Design review: an antibody Fv against a Segatella single-stranded DNA-binding protein

The target was a single-stranded DNA-binding protein from Segatella, or possibly one domain of it. The site spanned a patch of strands and the neighbouring helices and loops. All structures and binding effects here were computed, not measured.

Target sequence: MKKIENTFTVLGFVGKDAQVREFENASVARFSVAVSRGEKDKEGKTQYTSAFISIEAWRKNENKDSFDRIKKGVMLTCEGYFKPEEWTEEDGTVRNRVIMVANKFYETPEKELEEKKEKGK

Starting Fv: VH: EVQLQQSGPELVKPGASVKMSCKASGYIFEFLAMHWVKQKPGQGLEWIGYISVLDGDIKYNEKFKGKATLTSDKSSSTAYMELSSLTSEDSAVYYCARGFNFLYWGQGTLVTVSA VL: DIVMTQSPATLSVTPGDRVSLSCRASQSIKSFLHWYRQKSHESPRLLIKYASELESGIPSRFSGSGSGSDFTLSINSVEPEDVGVYYCQNAYDMPITFGSGTKLEIK

Here is the predicted structure of the unmutated complex.
């Protein structure tokens, strides 16, 4: 019997330094990761298109220093889950959004990036 | 493997401009900021600025605003730096550097400004 | 601008010596300090990132320590190939700034 899965793994470059907000017991870092997709053009050359994916990560306040490494241009691997948020407006309309929450993030060497790109095609 | 290949040495007259290049090979050029660094003979390193192709972000050290102009060409994976109104103070080796924490450096472009 | 001050300016040693190079920032840069070695007529080479993390391919005789504003690069047994100028770099805030360098020579 397979269990229901809700996970992601994203490897890419941080687009801007993390925006950190502290709450009473925890802190959140909000940042973006630039990812790319290669597609061949009509001449057979691979062309890359790129986009930012928004991610948030949570830590206890005593561990928020781990967010310091989330800086523009850093190559980061993020692992986590999609968090759906729903609400109902006064007119009865249901609205929703999906948030990417990283449980784990770590800096990735560029050499390892080349290896993962080859594997993850 | 990542490599940064810079254009060859330049001998130029005061008041002229020079444009040098830094061609990147390896992983995707457009994601990484390309930094430029000046080193006068026998002296230390001075950061000029960076250009990021993906988001169009360009930052200059205030000391080099008006002196250096950074551009790039995604299709050829090449970053460029133009130095204007050259003086003897601009005689130096100019490096491009890429990657996290300047992991990859070009071989340098020697600029000599001579009357 | 964050000023990076390195000492000594020149260090003359015998192969096998243990040496320490100092770098001080004018304000806290936490652990955002990188070390490079530049050999004569070559580009700088990253040795240590984030004050203490040894870059892949760098010999284990190199190590870094410190945080805040005071940092040290150590070589526990100098080899002749270690000759060059060592630079520390502020990676905390723009503009990026470097120390003036420590020249390591063999006697």
């Amino acid at each position: 019997m397979k269990k229901i899965e809700n996970t992601f793994t994203v490897l890419g470059f941080v687009g801007k330094d993390a925006q950190v907000r502290e709450f009473e017991n925890a802190s959140v870092a909000r940042f973006s990761v630039a990812v790319s997709r290669g597609e061949k053009d009509k001449e057979g050359k691979t062309q890359y298109t790129s986009a930012f994916i928004s991610i948030e990560a949570w830590r206890k306040n005593e561990n928020k220093d781990s967010f310091d490494r989330i800086k523009k241009g850093v190559m980061l691997t993020c692992e986590g889950y999609f968090k759906p948020e729903e609400w109902t407006e006064e007119d009865g309309t249901v609205r929703n959004r999906v948030i990417m929450v990283a449980n784990k993030f770590y800096e990735t060497p560029e050499k390892e990036l080349e290896e993962k790109k080859e594997k993850g095609k | 493997e990542v490599q940064l290949q810079q254009s060859g040495p330049e001998l130029v007259k005061p008041g002229a401009s020079v444009k040098m290049s830094c061609k990147a090979s390896g992983y995707i050029f457009e994601f990484l900021a390309m930094h430029w660094v000046k080193q006068k003979p026998g002296q230390g390193l001075e950061w000029i600025g960076y250009i990021s192709v993906l988001d169009g972000d360009i930052k200059y050290n205030e000391k080099f605003k008006g002196k250096a102009t950074l551009t790039s060409d995604k299709s050829s994976s090449t970053a460029y730096m133009e130095l204007s109104s050259l003086t003897s103070e601009d005689s130096a080796v100019y490096y491009c550097a890429r990657g996290f924490n300047f992991l990859y450096w070009g071989q340098g472009t020697l600029v000599t400004v001579s009357a | 601008d964050i000023v990076m001050t390195q000492s000594p300016a020149t260090l003359s040693v015998t192969p096998g010596d243990r040496v320490s190079l100092s770098c001080r920032a004018s304000q806290s840069i936490k652990s955002f300090l990188h070390w490079y070695r530049q050999k004569s007529h070559e580009s700088p080479r990253l040795l240590i990132k984030y004050a203490s993390e040894l870059e892949s391919g760098i010999p284990s005789r190199f190590s870094g320590s410190g945080s805040g504003s005071d940092f040290t690069l150590s070589i526990n047994s100098v080899e002749p190939e270690d000759v060059g100028v060592y630079y520390c770099q502020n990676a905390y805030d723009m503009p990026i700034t470097f120390g003036s360098g420590t020249k390591l020579e063999i006697k």

Residues are numbered sequentially along each chain, not by an antibody scheme. Binder residues are marked VH or VL. Each trial mutated the best design so far, the template, and was compared with it.

1. VH F100P replaced a CDR-H3 ring that rested on target V74. With it applied, predicted binding strengthened, and this became the template. Proline kept that contact and added target G73, while VH S52 gained a hydrogen bond to target K72. A compact, rigid residue may have fitted this surface more closely.

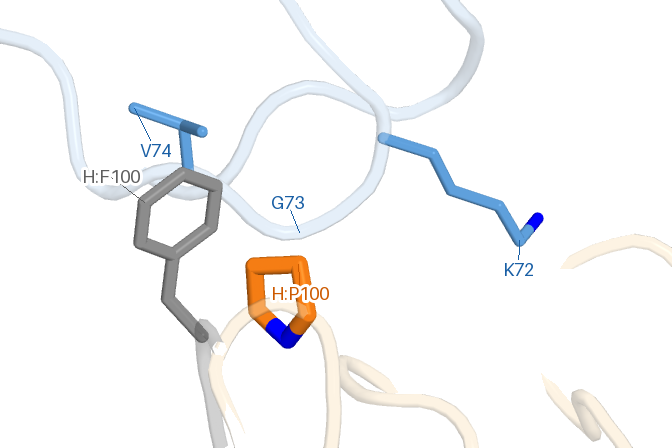
VH F100P near target K72, G73 and V74, with the old binder overlaid on the new pose (old side chain gray, new orange, target blue). Each close-up shows one of several predicted models, with close polar atoms joined by dashes; a bond that most other predictions lack is treated as absent in the text.

2. VH L54Y changed a CDR-H2 leucine lying against target A34 and F52. It rendered the binder less potent in the prediction and was dropped. Tyrosine kept target F52 and hydrogen-bonded to the target G15 backbone, but left A34. In these surroundings, the polar gain apparently did not repay the altered packing.

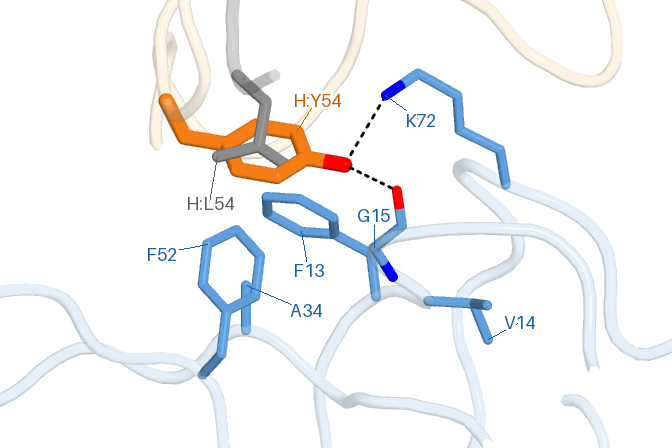
VH L54Y with target G15, A34 and F52.

3. VH Y27R, L32W and D55E were combined. VH Y27 had grazed target E110, VH L32 had touched target F13 and G73, and VH D55 had formed a salt bridge with target K72. The modelled binder underperformed the template, which stayed. Arginine only brushed target E115, tryptophan kept F13 but lost G73, and glutamate held the bridge while reaching target G15 and F52. No single cause could be separated out.

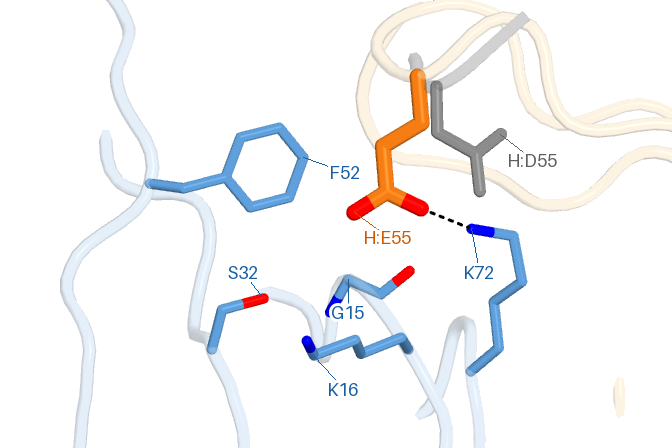
VH D55E with target G15, F52 and K72.

4. VH L32Y and L54Y came with VL M94Y. The leucines had touched target F13 and G73, and A34 and F52, respectively; the methionine had no stable contact. The predicted outcome was a decline, and the set was discarded. VH Y32 moved to target M75, VH Y54 lay on target F13 and F52, and VL Y94 stayed clear. VH F31 traded target V35 and S50 for M75. L54Y, already unfavorable alone, may have contributed.

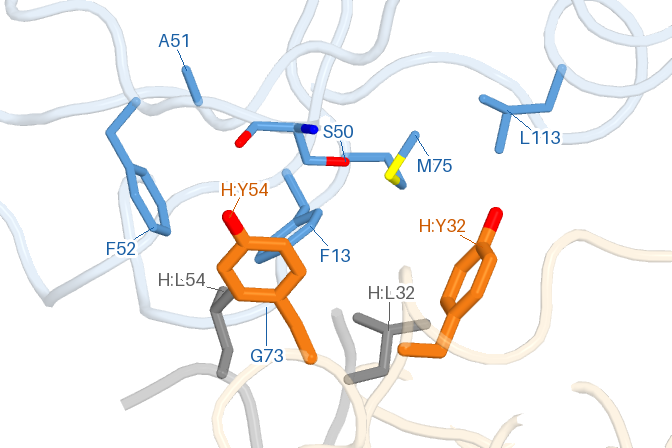
VH L54Y and L32Y with target F13, F52, G73 and M75.

5. VH S52F removed the serine that hydrogen-bonded to target K72. The substitution reduced predicted affinity and was not kept. The ring leaned on the lysine instead, and VH D57 gained a salt bridge to it. On this template, those gains seemingly fell short of replacing the hydrogen bond.

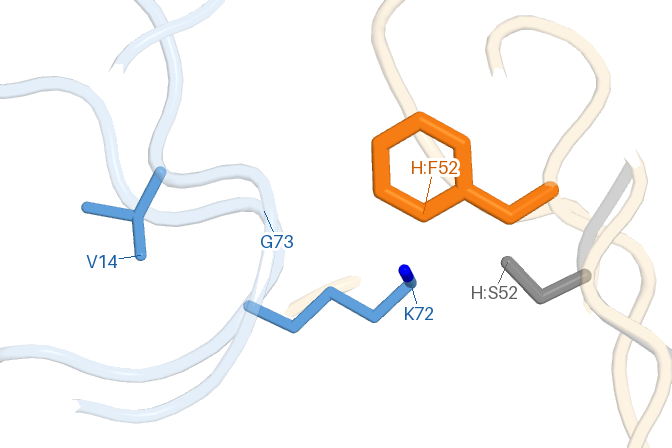
VH S52F with target V14, K72 and G73.

6. VH L54F was joined by VL Y50S and S56T. The old residues had touched, in order, target A34 and F52, target R69, and, faintly, target K111. Computed binding weakened, so the template stood. The pose shifted: VH F54 met target A34 and S50, neither new VL residue held a contact, and VH F31 lost target F13, V35 and S50. Removing the ring against R69 was one plausible cost.

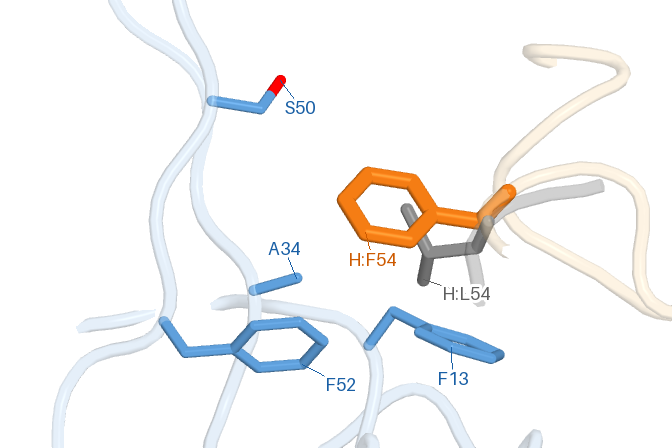
VH L54F near target A34, S50 and F52, with the old binder overlaid on the new pose.

7. VL M94Y was tried alone, at a CDR-L3 position with no lasting target contact. It left predicted potency about the same and was not adopted. Tyrosine also failed to engage the target, suggesting that the decline in trial 4 came from the VH mutations.

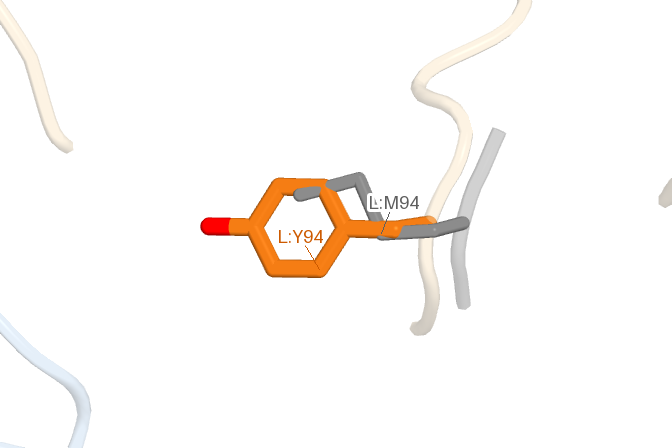
VL M94Y, with no target residue close enough to draw.

8. VH S52F, L54Y and N101H were made together. VH S52 had hydrogen-bonded to target K72, VH L54 had touched target A34 and F52, and VH N101 had no steady partner. The modelled binder outbound the template and replaced it. VH F52 covered target K72 and G73; VH Y54 touched target G15, F52 and K72, hydrogen-bonding to the G15 backbone; and VH H101 hydrogen-bonded to target E107. Since S52F and L54Y had each lost alone, either the histidine outweighed them or the mutations cooperated.

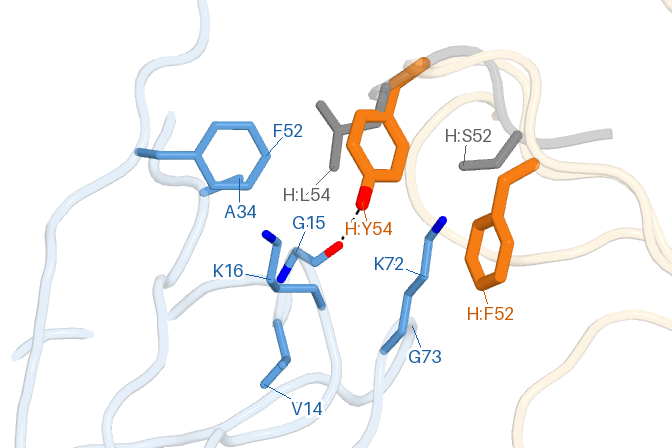
VH L54Y and S52F with target G15, F52, K72 and G73.

9. VH L32Y was combined with VL S31T and A91I. The leucine had rested on target F13 and G73, while neither VL position engaged the target. Predicted binding improved, and all were carried forward. VH Y32 settled on target M75, VH F52 and Y54 both reached target F13, and VH Y54 hydrogen-bonded to the target S50 backbone. This aromatic repacking may explain the gain, although indirect help from the VL mutations could not be excluded.

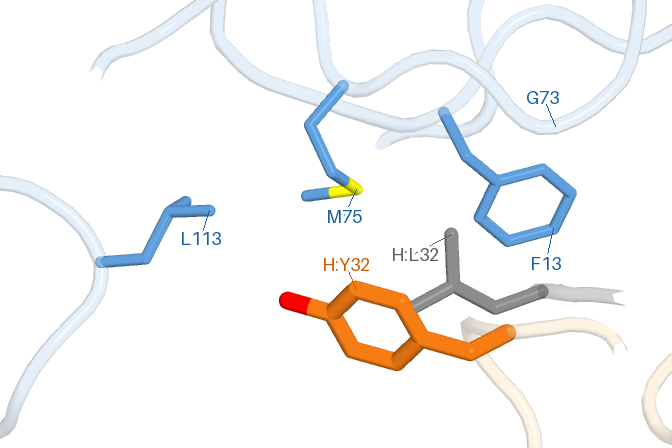
VH L32Y with target F13, G73 and M75.

10. VH F31W enlarged a CDR-H1 ring that touched target F13 and S36. The substitution was roughly neutral for predicted affinity and was left out. Tryptophan kept F13 and exchanged S36 for target M75, apparently an even trade.

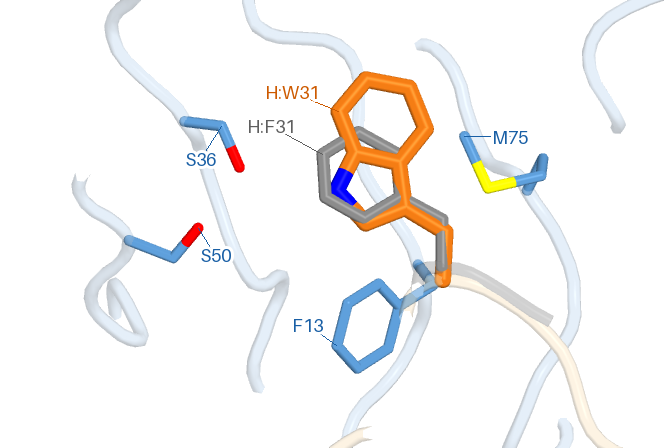
VH F31W with target F13, S36 and M75.

11. VH Y32S and Y104N accompanied VL F32Y. VH Y32 had lain on target M75, VH Y104 had packed against and hydrogen-bonded to target E110, and VL F32 had touched target D68 and R69. Predicted binding weakened sharply, and the template was retained. The pose moved, serine only skimmed target F13, asparagine lost E110, and VL Y32 kept only D68. VH F52 and Y54 also left F13. Replacing large rings with small polar groups probably removed support on both sides.

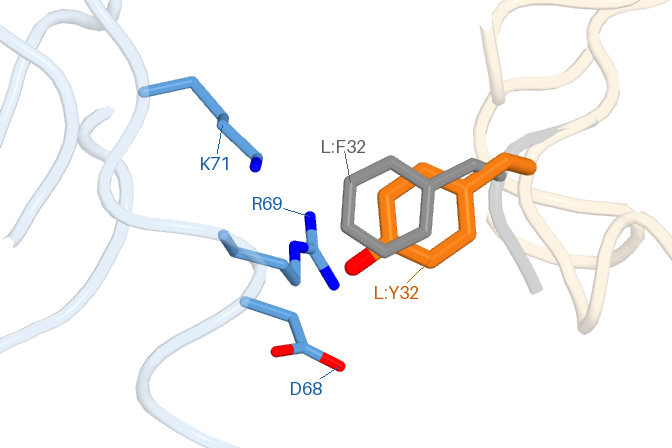
VL F32Y with target D68, R69 and K71.

12. VH G56N added a side chain at a CDR-H2 position lacking stable target contact. The modelled binder roughly matched the template, which was kept. Asparagine found no partner either, which likely explained the indifference.

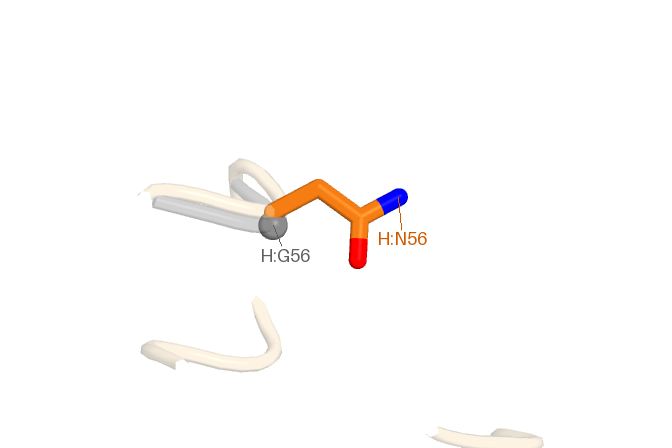
VH G56N, with no target residue near enough to draw.

13. VH F31W, Y54R and Y104F were combined. VH F31 had touched target F13 and S36; VH Y54 had touched target F13, S50 and F52, hydrogen-bonding to the S50 backbone; and VH Y104 had hydrogen-bonded to target E110. The computed outcome was a decline, and none was kept. Tryptophan added target M75 and a hydrogen bond to S36. Arginine lost S50, and phenylalanine still touched E110 but could not hydrogen-bond. As F31W was neutral alone, the lost tyrosine interactions were the likelier cause.

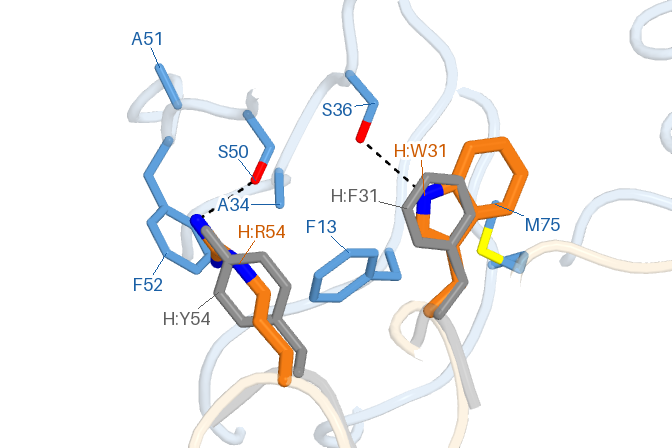
VH Y54R and F31W with target F13, S36, S50, F52 and M75.

14. VH F52Y added a hydroxyl to the ring against target F13, K72 and G73. The substitution lowered predicted affinity and was dropped. Those contacts survived, but neighbouring VH Y54 lost target S50, including the backbone hydrogen bond. The hydroxyl may have disturbed how the rings fitted together.

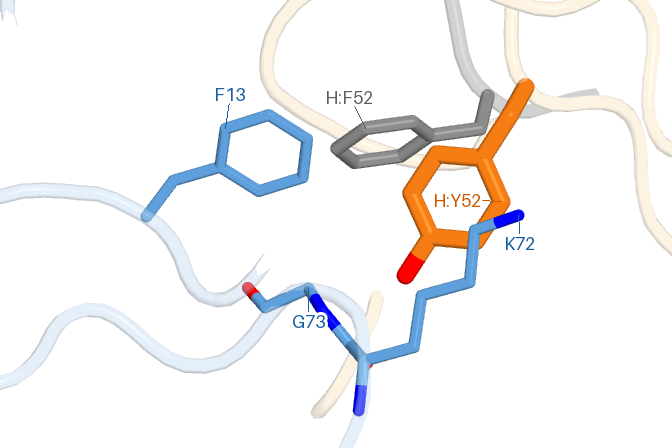
VH F52Y with target F13, K72 and G73.

15. VH F52L, D57E and R98T came together. The ring had touched target F13, K72 and G73, while VH D57 and R98 had formed salt bridges with target K72 and E110, respectively. Predicted binding weakened greatly, leaving the template in place. Leucine lost G73, glutamate kept its bridge, and threonine made no contact. VH Y104 also left E110, and VH P100 left target V74. Despite a new bridge from VL K49 to E110, loss of the CDR-H3 contacts probably mattered, though R98T was never isolated.

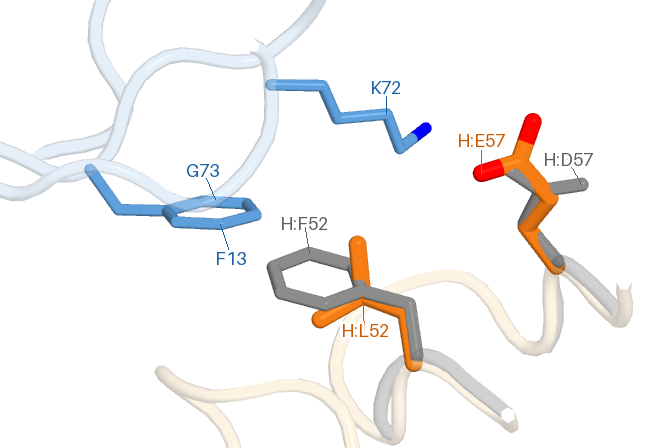
VH F52L and D57E with target F13, K72 and G73.

The best design was that of trial 9, carrying VH L32Y, S52F, L54Y, F100P and N101H with VL S31T and A91I. It was predicted to bind far better than the start, with a confidently modelled interface.

Final Fv: VH: EVQLQQSGPELVKPGASVKMSCKASGYIFEFYAMHWVKQKPGQGLEWIGYIFVYDGDIKYNEKFKGKATLTSDKSSSTAYMELSSLTSEDSAVYYCARGPHFLYWGQGTLVTVSA VL: DIVMTQSPATLSVTPGDRVSLSCRASQSIKTFLHWYRQKSHESPRLLIKYASELESGIPSRFSGSGSGSDFTLSINSVEPEDVGVYYCQNIYDMPITFGSGTKLEIK

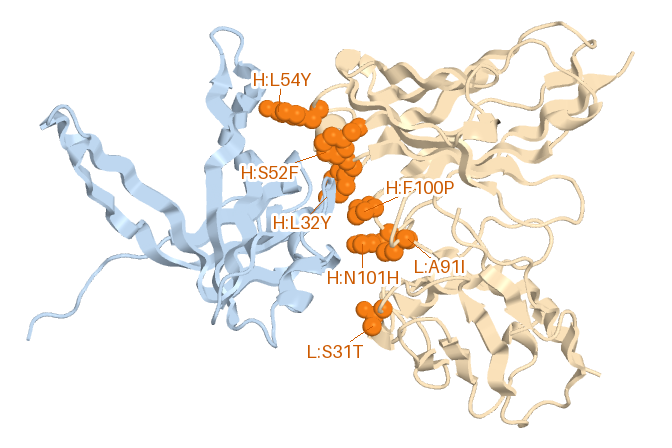
The whole final complex, with the target pale blue, the binder pale orange and side chains that differ from the start as orange spheres.

The predictions favored aromatic residues at VH 31, 32, 52 and 54 over the target patch of F13, F52 and M75, with compact VH P100 against target V74. Phenylalanine beat tyrosine at VH 52, and tyrosine at VH 54 supplied a backbone hydrogen bond, but both rings arrived successfully only in combination with VH H101.

Around that patch, the favored design matched the target's charges. VH D55 and D57 met target K72, VH R98 and Y104 held target E110, and VH H101 and VL Y50 hydrogen-bonded to target E107. VL K30 paired with target D65 and D68, while VL E53, F32 and Y50 surrounded target R69.

The predictions disfavored sets that shrank interface aromatics or stripped target E110 of its VH partners, and gave no reward for lone mutations at the non-contacting VH 56 and VL 94.